Replacing side chains on a nanobody against a LysR family regulator

Our starting design is a nanobody of 120 residues, modelled against a largely helical surface of a LysR family transcriptional regulator from Marinomonas. Everything I describe, structures and outcomes alike, comes from a predictive model, and real binding may differ.

The target, possibly one domain of the protein: MLNNQHLNTFNTLVECKSFTLAAKELNLTQPAVTQHIQKLERELERLLVVRQGKSIEMTPEGEQLYGYIQKVMKEYRLFRKSWDELPSNDGRVDAA

The starting nanobody: EVQLVESGGGLVQPGGSLRLSCAASGFTISTYSMAWFRQAPGKEREFVAESTPFGATEYGASVVGRFTMSRDDSKNTVYLQMNSLRAEDTAVYYCAALRRYIFGVTIHYWGQGTLVTVSS

The two are predicted to dock like this:
């Protein structure tokens, strides 16, 4: 089963295109970012990113995973919106 | 200093069009999801549109088909083309820079807003 923390690390890494920036954004060390990516790649049995100097690029498999993560995020947002609109103490949370 | 500055708001008749701009300074938009939100008087802030760093777009149900968001990373600017405007589109429109996670979202920066008024 894919770990959500590792998926978030992958998503942030490819959007930031930098291990340094991703680590700062996630409040992680650079080795922890690397470890999360390595664990994902081991579980999926595919390379997801390649380094080009200090930058990174996605493999085609990485692009497929990125697309999957966007779908998961959207479904969670839709669920939270519907859930938070349920009648209760009239409290509502906009999770946009 | 980080700023997001919206412009292009104004008064327009129903059925009309407006194009909003949001210029960023103090950071580059290329690694952020950029989004538009709006807030009508007496209502909660509502999601309008989002553009991810890799070019995917998403729209709120109330505006899909009428609004188009775009980004120009080279100009550090995002746009919202608003067509077929209706009275219920009257609101202050805010630009935002954000990151989404499976568990939620962090909004890093907000603009000050630009007022759009749709009335006959």
């Amino acid at each position: 089963m894919l770990n959500n923390q590792h998926l978030n690390t992958f998503n942030t890494l490819v959007e930031c295109k930098s291990f340094t920036l991703a680590a700062k954004e996630l409040n992680l060390t650079q080795p922890a970012v690397t470890q999360h990516i390595q664990k994902l790649e081991r579980e999926l049995e595919r390379l997801l990113v390649v380094r080009q100097g200090k930058s990174i690029e996605m493999t085609p498999e990485g692009e497929q995973l990125y697309g999957y993560i966007q779908k998961v995020m959207k479904e969670y947002r839709l669920f939270r919106k519907s859930w938070d609109e349920l009648p209760s103490n009239d409290g509502r949370v906009d999770a946009a | 200093e980080v700023q997001l500055v919206e412009s292009g708001g104004g008064l327009v008749q129903p059925g009309g069009s407006l194009r909003l701009s949001c210029a960023a300074s103090g950071f580059t938009i290329s690694t952020y999801s950029m989004a538009w939100f709006r807030q009508a008087p007496g209502k909660e802030r509502e999601f309008v549109a989002e553009s991810t760093p890799f070019g995917a777009t998403e729209y709120g149900a109330s505006v899909v088909g009428r609004f188009t968001m775009s980004r120009d990373d080279s100009k550090n600017t995002v746009y919202l083309q608003m067509n077929s405007l209706r009275a219920e589109d009257t609101a202050v429109y805010y630009c935002a820079a954000l990151r989404r996670y499976i568990f939620g979202v962090t909004i890093h920066y907000w603009g000050q807003g630009t007022l759009v008024t749709v009335s006959s």

Numbering runs sequentially along each chain, with no antibody scheme. All three binding loops touch the target. In CDR1, Thr31 rests on the target's Glu15 and Cys16. In CDR2, Pro53 and Phe54 lie around that same glutamate, while Glu58 reaches the target's Lys74 and Arg77. CDR3 lays Arg100 through Phe103 against the helices, and its His108 hydrogen bonds to the target's Glu25. Each mutant is compared with the parent, meaning the best design so far.

We begin with glutamate 58 to serine. The glutamate leans on the target's Lys74 and forms a salt bridge with Arg77. Predicted affinity falls sharply. No reliable pose emerges, but a short, neutral serine presumably cannot serve this positively charged patch.

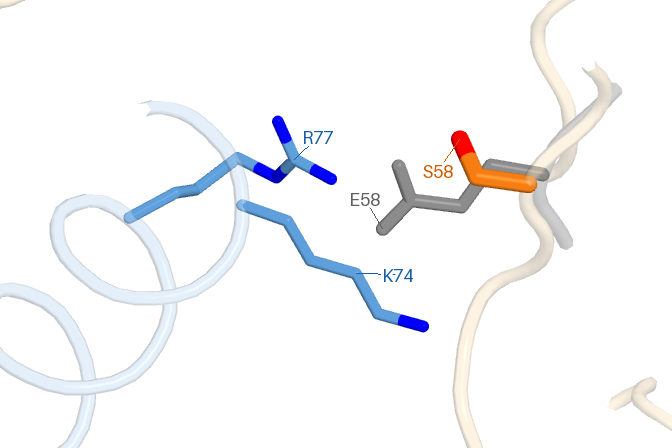
Glutamate 58 to serine near the target's Lys74 and Arg77, with the old side chain in gray, the new one in orange and target residues in blue. These views use one predicted model apiece and draw its polar contacts as dashes; the text follows the consensus of the predictions, so the two can differ.

Now take tyrosine 101 to phenylalanine. The tyrosine packs against the target's Asn8 and hydrogen bonds to Glu25. This mutant is predicted to bind much more weakly, and its placement is uncertain. Only a hydroxyl has gone, which suggests that a polar tip matters beside the acidic Glu25 in this parent.

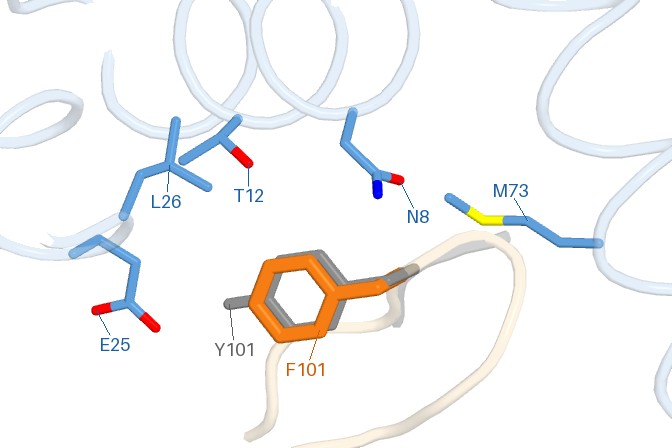
Tyrosine 101 to phenylalanine, with the target's Asn8, Glu25 and Leu26.

In CDR1 we have threonine 31 to isoleucine, where the threonine touches the target's Glu15 and Cys16. Computed binding drops a long way. Without a trustworthy pose, I can only suggest that a larger, greasier side chain fits poorly while this position sits against Glu15.

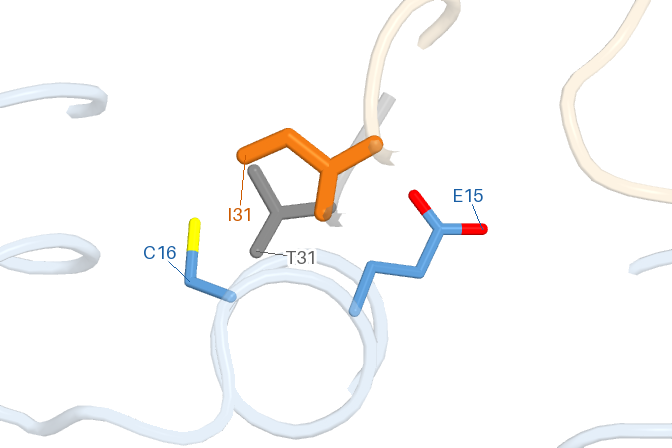
Threonine 31 to isoleucine beside the target's Glu15 and Cys16.

Valine 105 to isoleucine changes a CDR3 residue that has no lasting contact with the target. The mutant underperforms in silico. Isoleucine makes no lasting contact either, so the contacts do not explain the result.

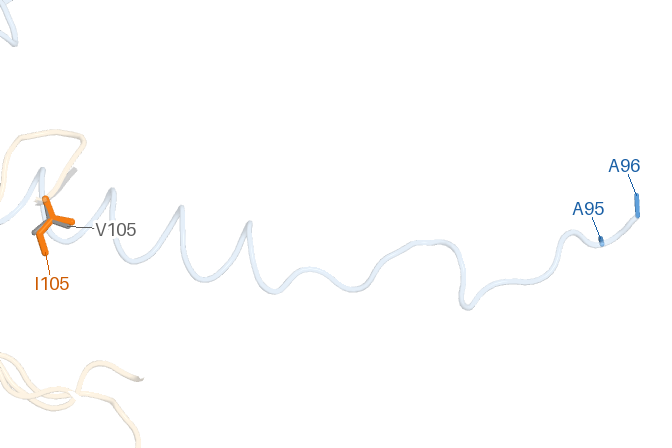
Valine 105 to isoleucine, with the target's Ala95 and Ala96.

The next mutant combines arginine 100 to proline, isoleucine 102 to glycine and phenylalanine 103 to valine. Arg100 lies against the target's Arg77, despite their like charges. Ile102 nestles among the target's Asn4, Leu7, Asn8, Val72 and Met73, with a backbone hydrogen bond to Asn8, and Phe103 touches Asn4. Together the replacements are computed to be highly unfavorable, with no dependable pose. Stripping away the isoleucine side chain is a plausible cause, though we cannot separate it from the others.

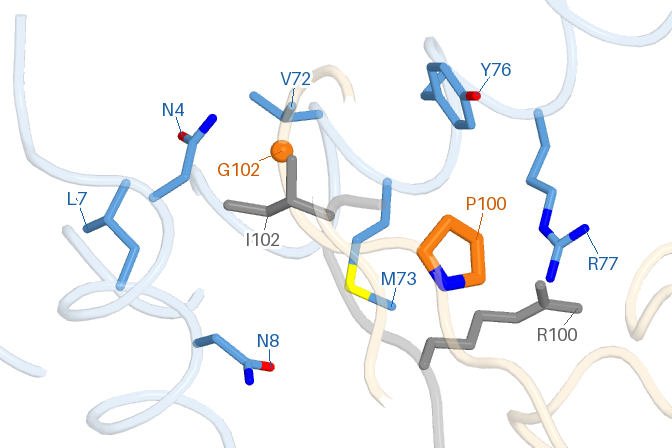
Isoleucine 102 to glycine and arginine 100 to proline, with the target's Leu7, Asn8, Val72, Met73 and Arg77.

Glutamate 58 to tyrosine puts a ring where the acid meets the target's Lys74 and Arg77. The mutant underperforms badly in silico, and the model cannot place it with confidence. Aromatic rings can pair with positive groups, but here that seems a poor substitute for a salt bridge.

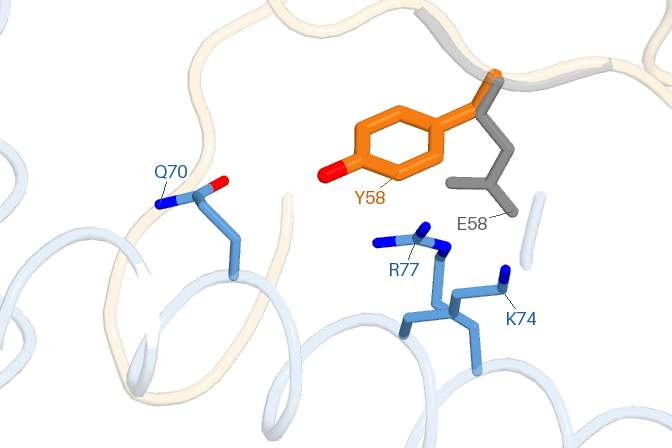
Glutamate 58 to tyrosine, laid onto the parent's pose near the target's Gln70, Lys74 and Arg77.

What about glutamate 58 to tryptophan, a larger ring facing the same two basic residues? Predicted affinity again falls steeply, without a settled pose. Since small and large side chains fare alike, the missing charge looks like the common cause.

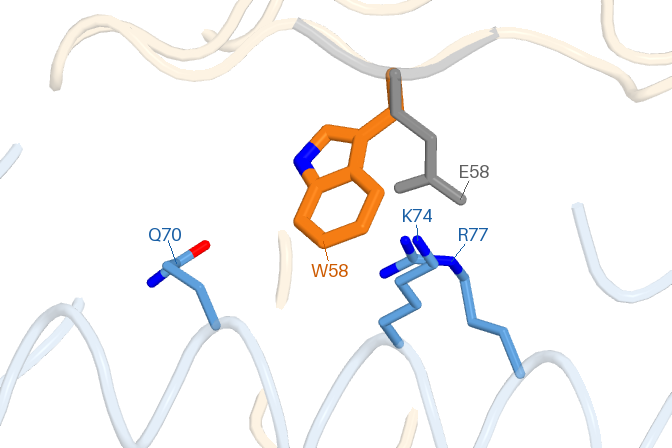
Glutamate 58 to tryptophan, overlaid on the parent's pose with the target's Gln70, Lys74 and Arg77.

Here we have phenylalanine 54 to tyrosine, phenylalanine 103 to methionine and glycine 104 to proline. Phe54 packs against the target's Val14, Glu15, Met58 and Tyr66, Phe103 meets Asn4, and Gly104 has no consistent partner. Computed binding goes far down, and the pose is unresolved. The added hydroxyl might crowd a mostly nonpolar patch, or proline might distort CDR3, but neither is tested alone.

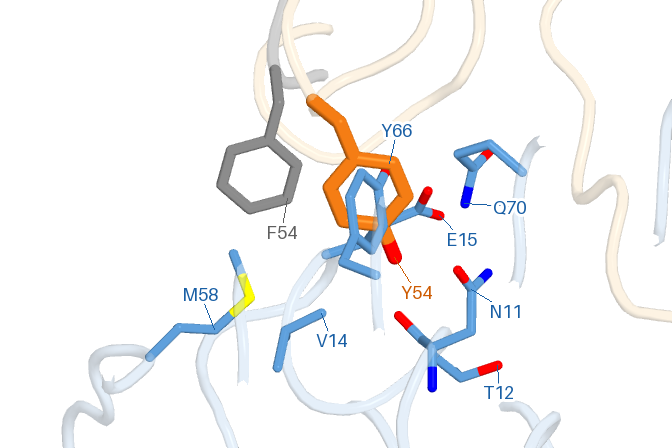
Phenylalanine 54 to tyrosine, placed on the parent's pose among the target's Val14, Glu15, Met58 and Tyr66.

Tyrosine 101 to lysine returns us to the residue touching the target's Asn8 and Glu25. This mutant is predicted to bind more weakly. Lysine forms a salt bridge with Glu25, but the packing on Asn8 goes, and the binder's Ile102 loses touch with the target's Asn4. Taken with phenylalanine, this suggests that the parent benefits from both the ring and its polar tip.

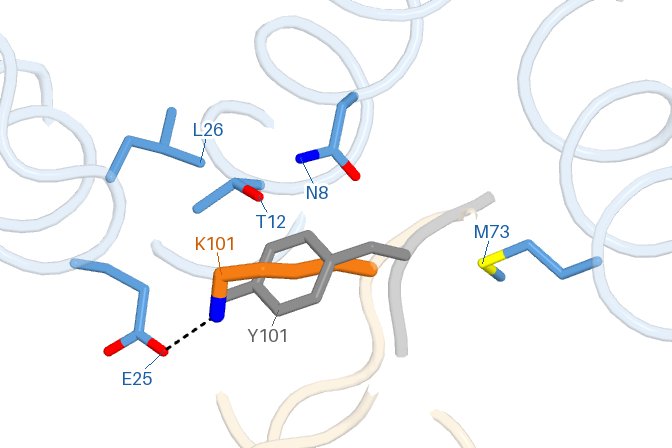
Tyrosine 101 to lysine, with the target's Asn8, Glu25 and Leu26.

With proline 53 to valine, we alter a residue resting on the target's Glu15. Predicted affinity is essentially unchanged, and we keep the parent. Valine takes over the contact, although the binder's Thr31 loses its own with Glu15. Apparently another small nonpolar side chain can do the proline's job.

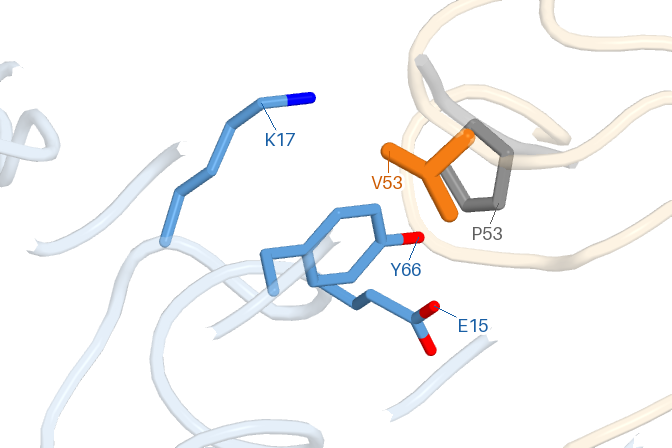
Proline 53 to valine near the target's Glu15, Lys17 and Tyr66.

Glutamate 58 to proline again replaces the partner of the target's Lys74 and Arg77. It is computed to be strongly unfavorable, and no convincing pose is found. Proline may strain the backbone, but loss of the negative charge would account for all four replacements here.

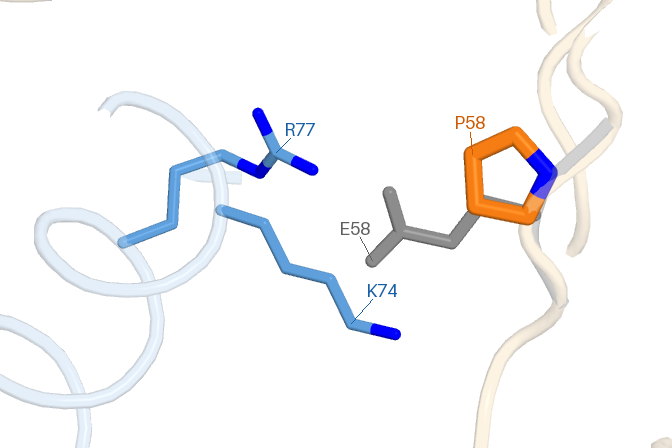
Glutamate 58 to proline, superimposed on the parent's pose beside the target's Lys74 and Arg77.

Consider isoleucine 102 to asparagine, at the position surrounded by the target's Asn4, Leu7, Asn8, Val72 and Met73. The mutant is predicted to bind far more weakly. Its pose is unreliable, but a polar amide is probably a poor match for the leucine, valine and methionine lining this pocket.

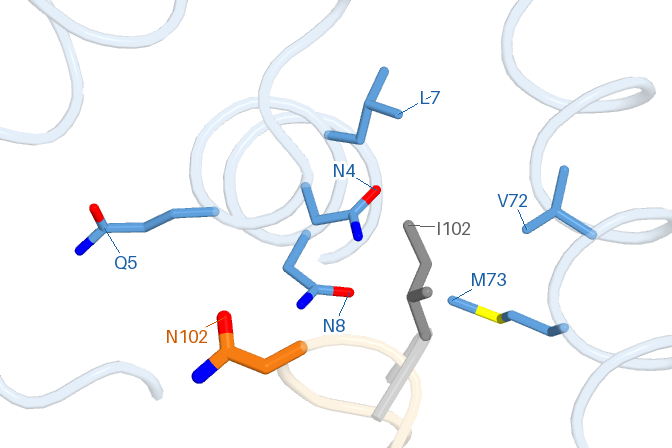
Isoleucine 102 to asparagine, set on the parent's pose among the target's Asn4, Leu7, Asn8, Val72 and Met73.

Phenylalanine 54 to glycine removes the side chain that lies on the target's Val14, Glu15, Met58 and Tyr66. Computed binding goes down sharply, leaving no clear pose. The likely reason is that this patch needs nonpolar bulk to cover it.

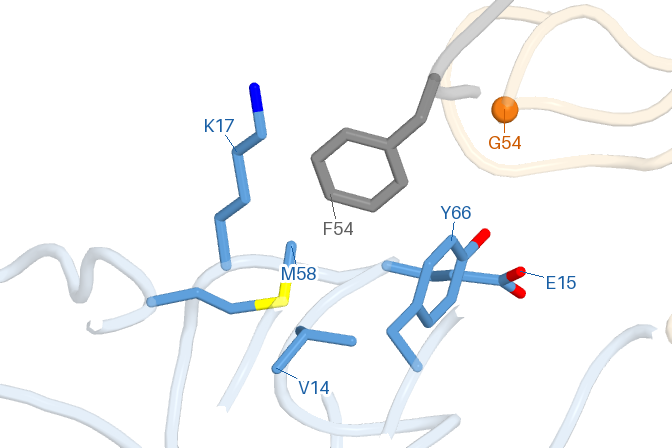
Phenylalanine 54 to glycine, with the target's Val14, Glu15, Met58 and Tyr66.

Another mutant spans all three loops, with threonine 31 to arginine, phenylalanine 54 to leucine and arginine 100 to valine. On the target, the old residues touch Glu15 and Cys16, the patch around Met58, and Arg77, respectively. It underperforms by a wide margin in silico and cannot be placed reliably. Arginine might be too bulky at 31, but this combination cannot tell us how any one replacement would fare.

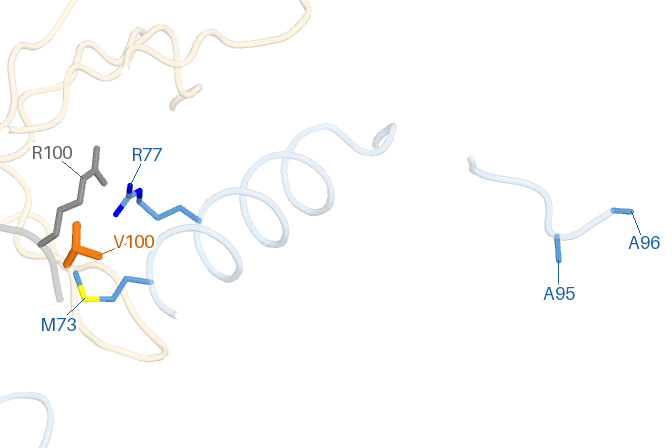
Arginine 100 to valine, with the target's Met73 and Arg77.

Next come threonine 52 to aspartate, arginine 100 to histidine and isoleucine 102 to aspartate. Thr52 only grazes the target's Tyr66 and Gln70, Arg100 adjoins Arg77, and Ile102 fills the pocket by Leu7. Predicted affinity falls heavily, with the pose in doubt. A charge in that nonpolar pocket would be costly, consistent with the asparagine result, though the other replacements may contribute.

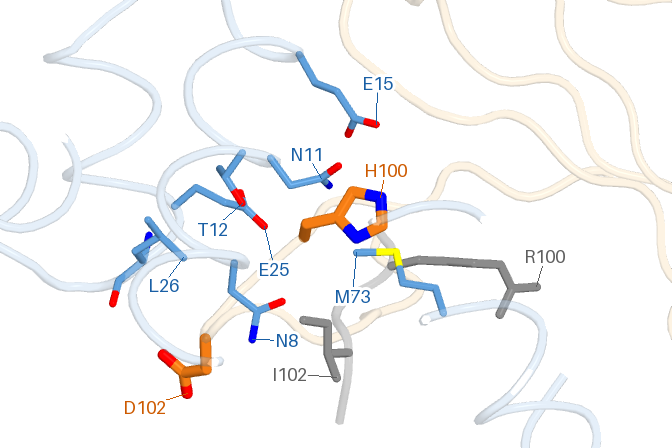
Isoleucine 102 to aspartate and arginine 100 to histidine, laid onto the parent's pose with the target's Asn8, Glu15, Glu25 and Met73.

Within CDR3, we now combine tyrosine 101 to asparagine, glycine 104 to glutamate and valine 105 to threonine. Only the tyrosine has steady contacts, with the target's Asn8 and Glu25. The set is computed to be very unfavorable and yields no firm pose. Asparagine may be too short to stand in for tyrosine, and losing glycine could also alter the loop.

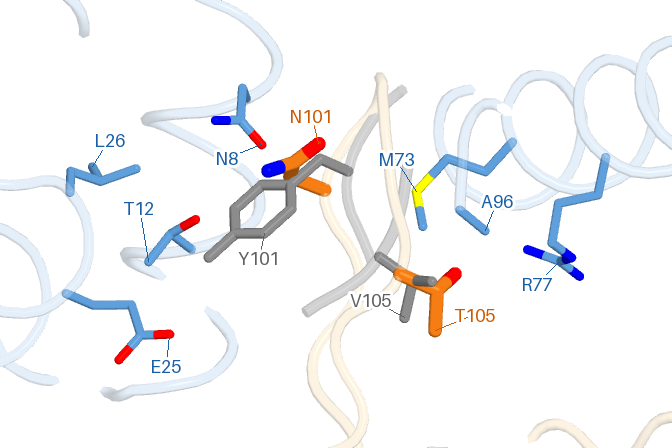
Tyrosine 101 to asparagine and valine 105 to threonine, with the target's Asn8, Glu25 and Arg77.

Phenylalanine 54 to isoleucine puts a branched side chain in place of the ring against the target's Val14, Glu15, Met58 and Tyr66. This mutant is predicted to bind more tightly, and it becomes the parent. Isoleucine keeps those contacts except Val14. Elsewhere, the binder's Thr52 gains a hydrogen bond to the target's Tyr66, Glu58 switches its salt bridge from Arg77 to Lys74, and Thr31 comes away from Glu15. Perhaps a more compact side chain lets CDR2 settle differently while still covering the patch, which glycine cannot do.

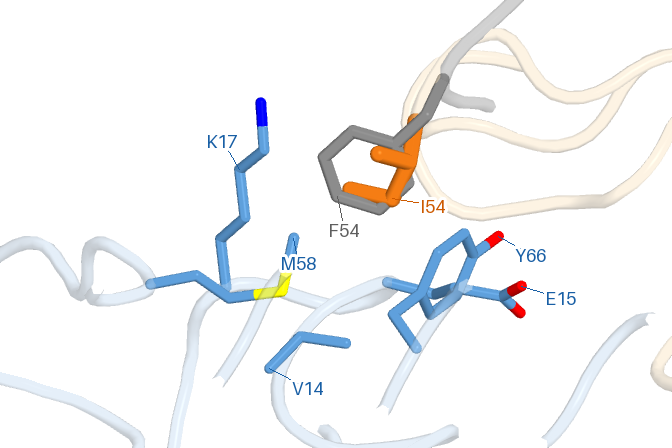
Phenylalanine 54 to isoleucine among the target's Val14, Glu15, Met58 and Tyr66.

Onto this parent go threonine 31 to isoleucine, isoleucine 102 to leucine and phenylalanine 103 to tyrosine. Thr31 now touches the target's Cys16, Ile102 contacts Asn4, Leu7, Asn8 and Met73, and Phe103 just brushes Asn4 and Tyr76. Computed binding goes up substantially, and all three are carried forward. Ile31 stays on Cys16, Leu102 trades Met73 for Val72 while keeping its other contacts and the backbone hydrogen bond, and Tyr103 packs against Tyr76. The framework's Phe47 gains contact with the target's Arg77 as Arg100 stops packing there, and Tyr101 loses its hydrogen bond to Glu25.

Better nonpolar and aromatic packing may explain the gain, but no single replacement can take the credit. Notice that isoleucine 31 was strongly unfavorable in the prediction when tried alone on the starting design. It may be tolerated now because the position has come away from Glu15, or its companions may outweigh its cost.

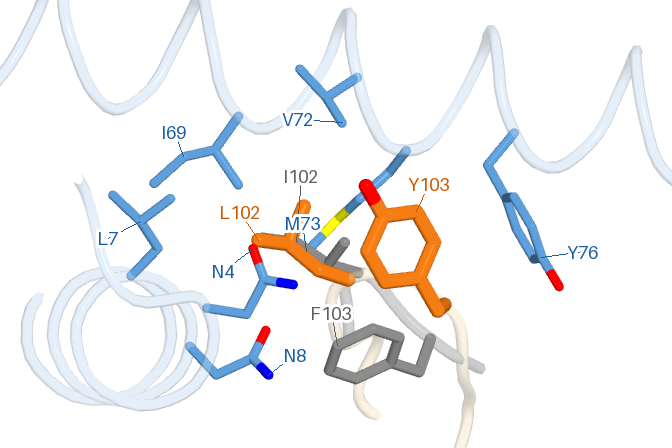
Isoleucine 102 to leucine and phenylalanine 103 to tyrosine, with the target's Leu7, Asn8, Val72, Met73 and Tyr76.

That mutant is the best design overall. It carries Ile31, Ile54, Leu102 and Tyr103, has a confidently modelled interface, and is predicted to bind far more tightly than the starting nanobody.

Its sequence: EVQLVESGGGLVQPGGSLRLSCAASGFTISIYSMAWFRQAPGKEREFVAESTPIGATEYGASVVGRFTMSRDDSKNTVYLQMNSLRAEDTAVYYCAALRRYLYGVTIHYWGQGTLVTVSS

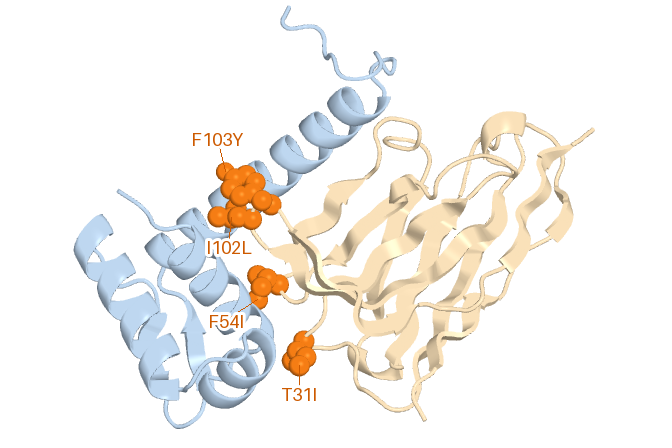
The whole final complex, with the target in pale blue, the binder in pale orange and the side chains that differ from the start as orange spheres.

So what does this target want? The predictions favor nonpolar side chains at two sites: binder position 54, best as isoleucine, against the target's Met58 and Tyr66, and position 102, as leucine or isoleucine, by the target's Leu7 and Val72. They favor glutamate at 58, facing the target's Lys74 and Arg77, and tyrosine at 101 against Asn8, although its hydrogen bond is dispensable in the best design. That design also sets Tyr103 on the target's Tyr76 and bonds Thr52 to Tyr66, while its Arg99 forms salt bridges with the target's Glu15 and Glu25, and His108 hydrogen bonds to Glu25.

Position 53 accepts proline or valine in the model, and isoleucine at 31 appears to depend on its context. The predictions argue against removing the acid at 58, emptying position 54, putting a polar side chain at 102, or trading the tyrosine ring at 101 for a salt bridge.